# Mutating a nanobody against a TonB C-terminal domain protein

The starting design was a 114-residue nanobody with no reliably predicted position on its target, a TonB C-terminal domain-containing protein from Komagataeibacter nataicola.

Target: MKLNHPIGAALLLAVTGWASLARTAIAGDLQTYIQVTVTSPYGPAFNRKIANAINKVTYYPLESSRHGEQGIASVHVVVRNSDGVVTSHRLTRATGFYYLDVQSCLAASRYIHLPTNPRLTTDYYTADVDFHYLMARTP

Starting nanobody: QVQLQESGGGLVQAGGSLRLSCAASGSISGSDIMGWYRQAPGKQREFVAISISEYKYYAGSVKGRFTISRDNAKNTVYLQMNSLEPEDTAVYYCNVLTRRGGYWGQGTQVTVSA

Predicted starting complex, target first:
Amino acid sequence: MKLNHPIGAALLLAVTGWASLARTAIAGDLQTYIQVTVTSPYGPAFNRKIANAINKVTYYPLESSRHGEQGIASVHVVVRNSDGVVTSHRLTRATGFYYLDVQSCLAASRYIHLPTNPRLTTDYYTADVDFHYLMARTP
Amino acid sequence: QVQLQESGGGLVQAGGSLRLSCAASGSISGSDIMGWYRQAPGKQREFVAISISEYKYYAGSVKGRFTISRDNAKNTVYLQMNSLEPEDTAVYYCNVLTRRGGYWGQGTQVTVSA
């Protein structure tokens, strides 16, 4: 899906109907927010380590912010515990927006090594990563 | 390293169909992100279709006319293009995103005559 205009900017330009020059009401800027959360059986401290690592490489794609795209993406990852390499990933919940879903998969799997857990005896661990993409006006 | 070779482009009349193929010469997995982009003269390269896991995404201008598919046994992704319009004229590029990086093909020309 591709939109040619930011809806807010176009709407603001068409606000008033008197005087020789139209005036537009100024609304607050539309801001982007991302929350990364992780679910795994290994406890909240380890889940926060994973989420923090992924958050460092997560960004709101510019094309998505320009078109008001929002939603939740979920990525299931399989991680080699020896070095934090993601050996498998799967998008299990899509926002339905190309840029958001690609960014979620890349952030979860390809740009970083995830934390290792020295208390695990298994060669691999799994986690579910949720990306919450939100936009709201600032007051 | 992954090398990509597109094929199946050519000249076709409006309303016609073409099927593009992109064969990968390196190791790719079923979870790798594969897709098609295009660049018309004087325009920026734009997204056409992409496959992520079980999900498929299409640009609005091609939705309903184009279908992406893949054959993992052959390391090949396809773009079936139906109801072609002159505005579909472009160089079409295959793209694969793996955990080690992104790869582009050299492109294949599609020309749709009125």

Every structure was computed, and every outcome came from comparing modelled interfaces rather than from measurement. Numbering is sequential along each chain and follows no antibody scheme. Residues belong to the nanobody unless identified as the target's.

## Candidate 1: Y57E

Y57E replaced an aromatic ring in CDR2, whose contacts were unknown, with an acid. The change seemed to hurt predicted binding. This candidate could not be placed reliably either, so no contact explained the loss, and the starting design remained the current lead.

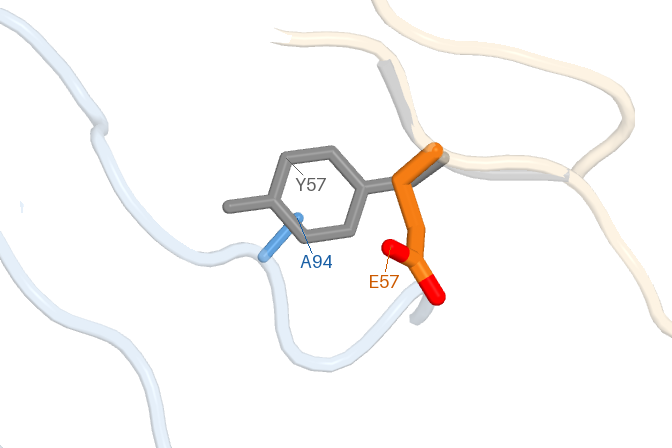
Y57E near target A94, with the old binder laid onto the new pose (old side chain gray, new orange, target blue). Each close-up shows one of several predicted models, with close polar atoms joined by dashes; the discussion ignores those that don't recur across predictions.

## Candidate 2: T98W

T98W put a large ring in CDR3, replacing a threonine with no assignable partners. The verdict was improved predicted binding, making this the current lead. The nanobody now had a defined pose, although W98 only grazed target T87 and R110, too little to explain the gain.

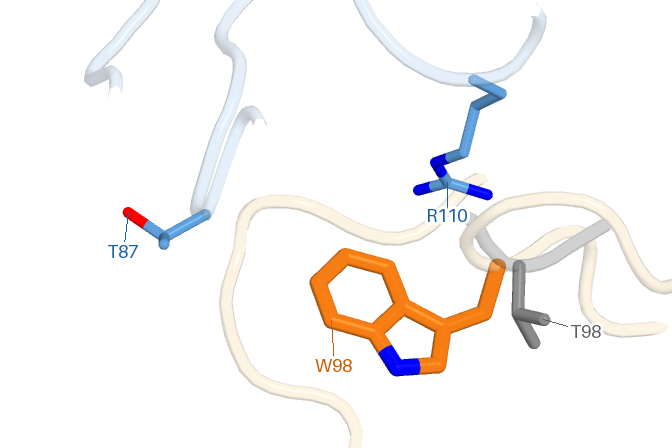
T98W beside target T87 and R110.

## Candidate 3: G30V and I33Q

In CDR1, G30 brushed target T87, S88 and H89, while I33 lightly touched target H89, C105 and L106. The double variant showed much poorer predicted binding and was dropped. The defined pose vanished. Valine may have restricted the loop, or polar glutamine may have suited a hydrophobic patch badly.

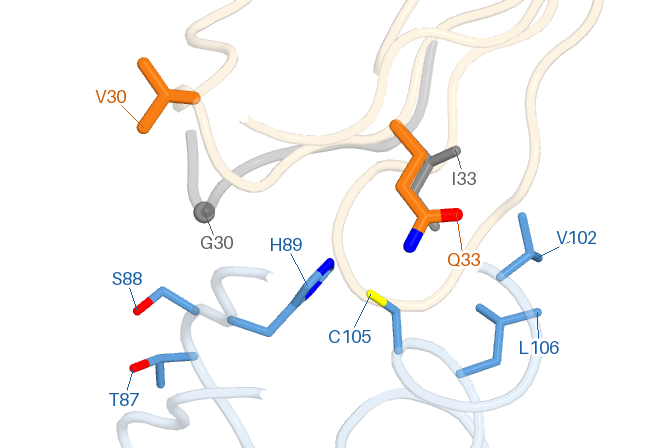
G30V and I33Q laid onto the earlier pose, near target T87, S88, H89, V102, C105 and L106.

## Candidate 4: S31D and G102D

S31 in CDR1 grazed target H89, and G102 in CDR3 had no consistent partner. Making both aspartate seemed to help predicted binding, and both mutations were kept. D31 hydrogen-bonded to target S88, met target H89 through packing and a backbone hydrogen bond, and formed a salt bridge with target R90. D102 just reached target R110. Acids plausibly complemented these arginines, but neither mutation was tested alone.

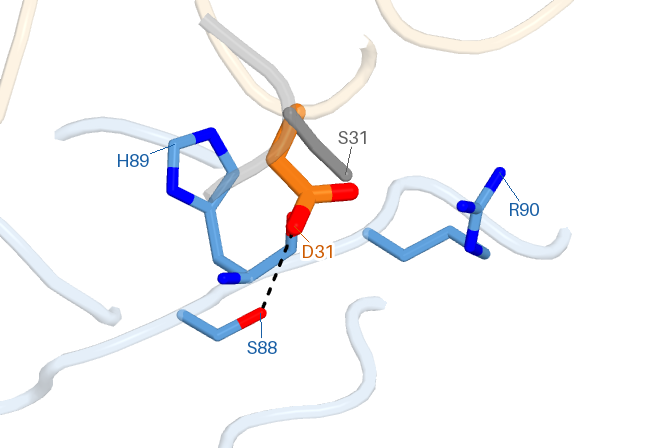
S31D beside target S88, H89 and R90.

## Candidate 5: K56L

K56L removed a charge from a CDR2 position with no lasting target contact. The verdict was essentially unchanged predicted binding, so K56 stayed. Leucine found no partner either, suggesting that this position lay outside the interface.

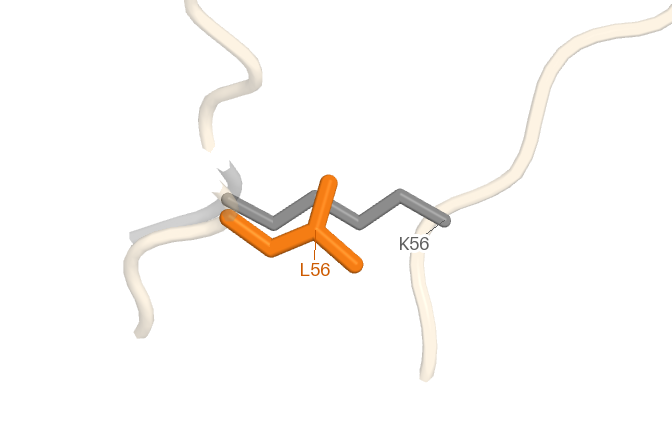
K56L, with no target residue close enough to draw.

## Candidate 6: Y55N

Y55 in CDR2 rested against target L91 and A94 and hydrogen-bonded to the backbone of target T92. The Y55N variant showed far poorer predicted binding and was rejected. Asparagine lost the hydrogen bond and only skimmed the two hydrophobic residues, probably because a short amide could not replace the ring's reach and surface.

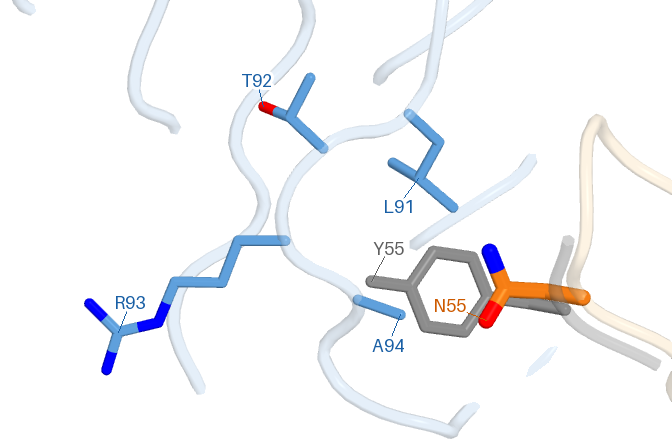
Y55N beside target L91, T92, R93 and A94.

## Candidate 7: G101Y

G101 in CDR3 made glancing contact with target R110. The G101Y change seemed to hurt predicted binding, so glycine stayed. Tyrosine held no steady contact, although D102 gained a salt bridge with target R110. A bulky residue may have cost the loop its preferred shape without adding any packing.

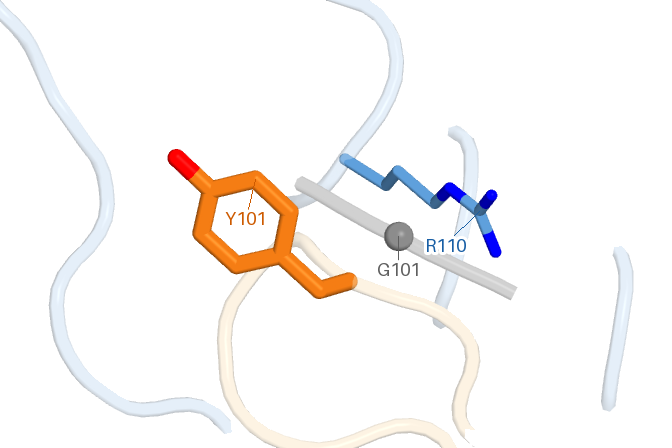
G101Y near target R110.

## Candidate 8: I52V and G101R

I52 in CDR2 nestled against target L91, D101 and V102, while G101 brushed target R110. The verdict on the pair was sharply reduced predicted binding, and neither was kept. No reliable pose remained. Valine may have underfilled the packing site, or the new arginine may have crowded the loop or repelled target R110.

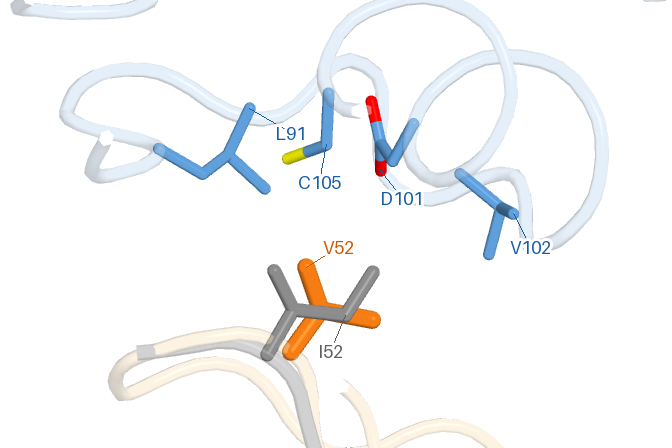
I52V among target L91, D101, V102 and C105.

## Candidate 9: I50M

I50 in CDR2 lay against target Y98. The I50M variant showed better predicted binding and became the current lead. Methionine kept that contact and also reached target V102, although framework Y37 lost its hydrogen bond to target Y98. The longer, unbranched side chain probably fitted this hydrophobic helical face better.

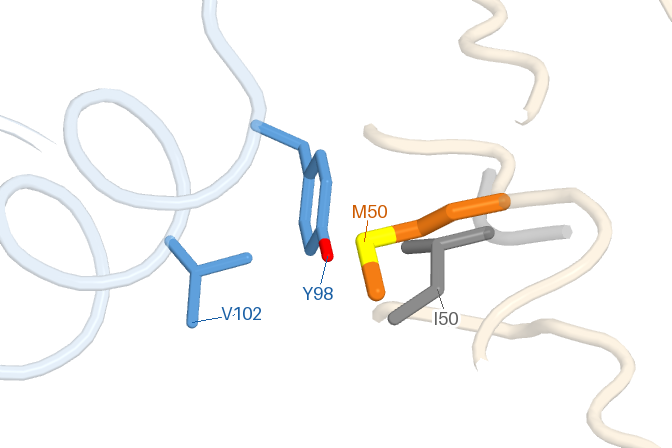
I50M beside target Y98 and V102.

## Candidate 10: S53D

S53 in CDR2 touched target L91 and hydrogen-bonded to its backbone. The S53D change seemed to hurt predicted binding, and the current lead stood. Aspartate kept the hydrogen bond but leaned on target R90 instead, without a salt bridge, and Y55 stopped packing against target T92. These shifts did not clearly explain the loss.

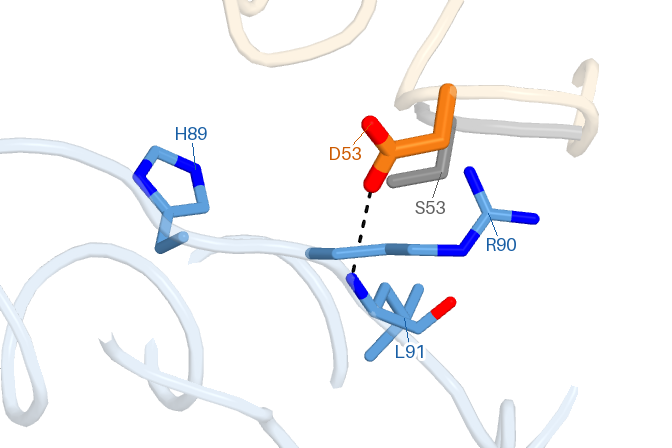
S53D beside target H89, R90 and L91.

## Candidate 11: L97I and W98T

In CDR3, L97 sat against target L106, and W98 grazed target R110. The verdict on introducing isoleucine and restoring threonine was improved predicted binding, and both were carried forward. I97 still met target L106, while T98 made a backbone hydrogen bond to target R110. R99 gained packing against target S109, and D102 a salt bridge with target R110. The loop apparently settled better as a whole, showing why an earlier gain can be worth revisiting.

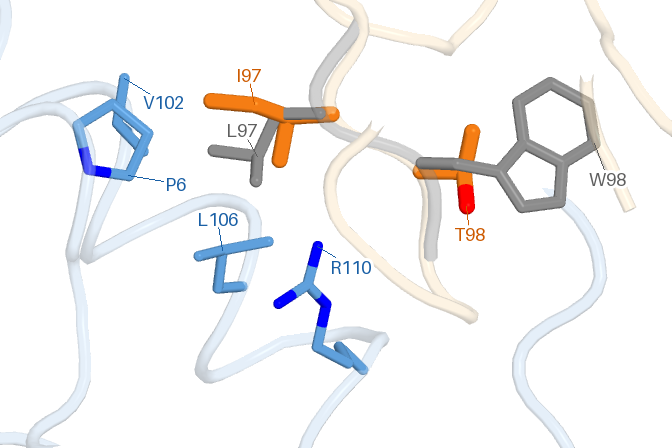
L97I and W98T near target P6, V102, L106 and R110, with the old binder laid onto the new pose.

## Candidate 12: I52L and S53A

I52 contacted target L91, D101 and V102, and neighbouring S53 touched target L91 and bonded to its backbone. The double variant showed much poorer predicted binding and was discarded. Leucine traded target V102 for C105, and alanine held no contact. D31 also lost its contacts with target S88 and a hydrogen bond to the backbone of target H89. Altered branching, the missing hydroxyl or both may have loosened the fit along the strand.

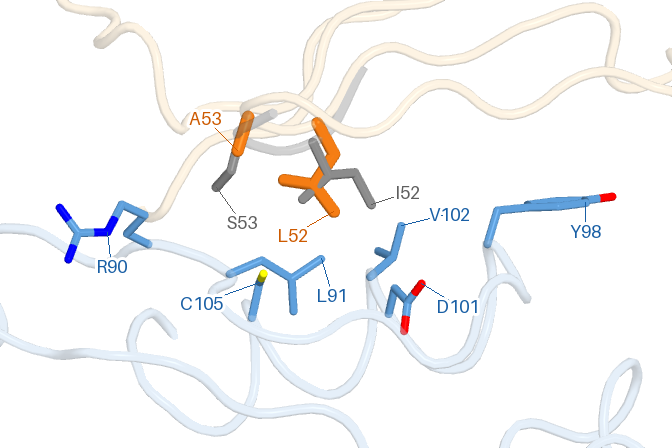
I52L and S53A among target R90, L91, Y98, D101, V102 and C105.

## Candidate 13: D31Q and Y55I

D31 packed against and hydrogen-bonded to target S88 and H89. Y55 covered target L91 through A94 and bonded to the backbone of target T92. Together the changes seemed to hurt predicted binding severely, and neither was kept. Q31 retained only packing with target H89, and I55 with target L91 and A94. The lost hydrogen bonds and smaller contact surface probably mattered, though each mutation's share was unknown.

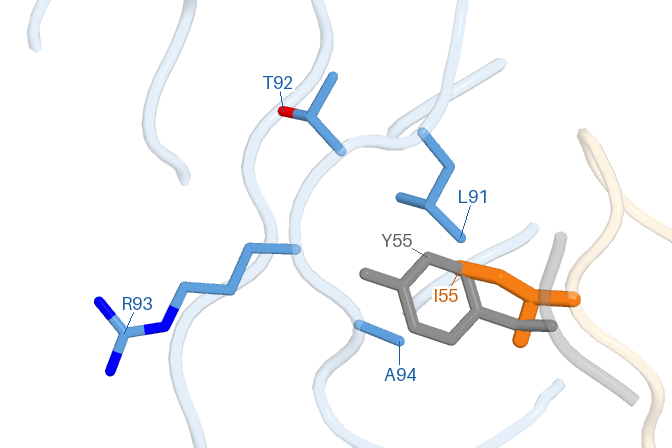
Y55I beside target L91, T92, R93 and A94.

## Candidate 14: D31S and Y55H

These mutations again replaced D31, at target S88 and H89, and Y55, along target L91 through A94. The verdict was roughly unchanged predicted binding, leaving the current lead in place. S31 preserved the packing and backbone hydrogen bonds with target H89. H55 lay against target L91 and A94 and bonded to the former's backbone, while R99 moved from target S109 to V85. Histidine, another flat ring able to hydrogen-bond, plausibly stood in for tyrosine.

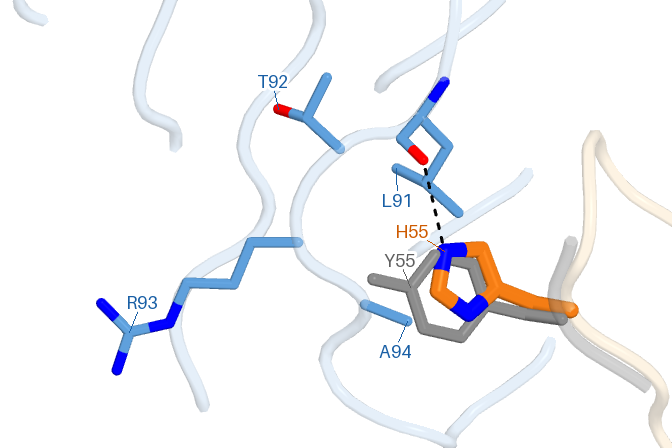
Y55H beside target L91, T92, R93 and A94.

## Candidate 15: S53D and G101A

S53 touched target L91 and bonded to its backbone, while G101 by now made a backbone hydrogen bond to target R110. The double variant showed better predicted binding and became the current lead. Both bonds survived, and D53 rested against target R90. R99 gained packing with target T87 and H89 and a hydrogen bond to the former's backbone. D31 lost two hydrogen bonds, and Y55 its packing with target R93. Since S53D alone had fared worse, either alanine or the intervening CDR3 mutations may have changed the balance.

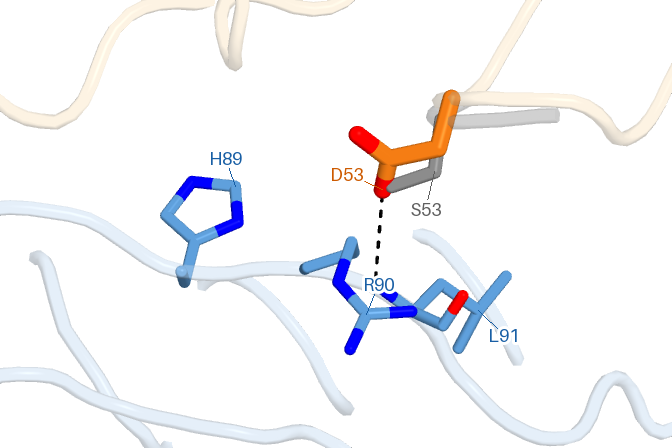
S53D near target H89, R90 and L91.

## The resulting design

Candidate 15 was the best overall, with a confidently modelled interface and far better predicted binding than the start. It carried S31D, I50M, S53D, L97I, G101A and G102D.

Final nanobody: QVQLQESGGGLVQAGGSLRLSCAASGSISGDDIMGWYRQAPGKQREFVAMSIDEYKYYAGSVKGRFTISRDNAKNTVYLQMNSLEPEDTAVYYCNVITRRADYWGQGTQVTVSA

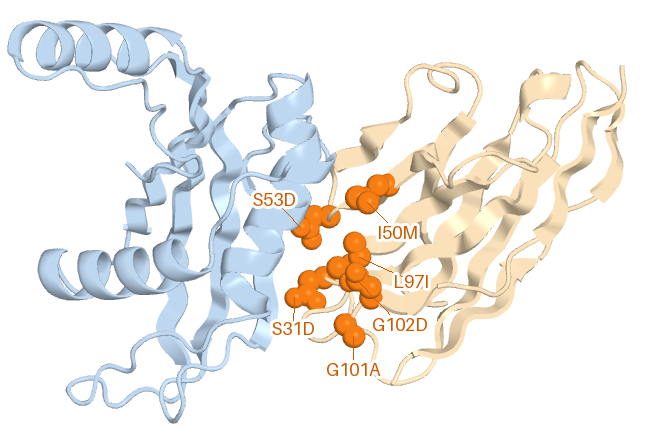
The final complex, with the target pale blue, the nanobody pale orange and mutated side chains as orange spheres.

The predictions favored hydrophobic side chains against the target's helical face: I33, F47, M50, I52 and I97 together covered target Y98, V102 and L106. Y57 lay across target G96 through Y98 and hydrogen-bonded to target D101.

Along the target's strand, they favored small hydrogen-bonding residues at nanobody positions 31 and 53, and a ring with a polar group at 55. In CDR3, R99 bonded to the backbone of target V86 and T87, while the backbones of T98 and a small residue at 101 joined acidic D102 around target R110.

The predictions disfavored glutamate at 57, asparagine at 55 and tyrosine at 101. They also suggested caution in replacing G30, I33 or I52, although those mutations were tried only in pairs.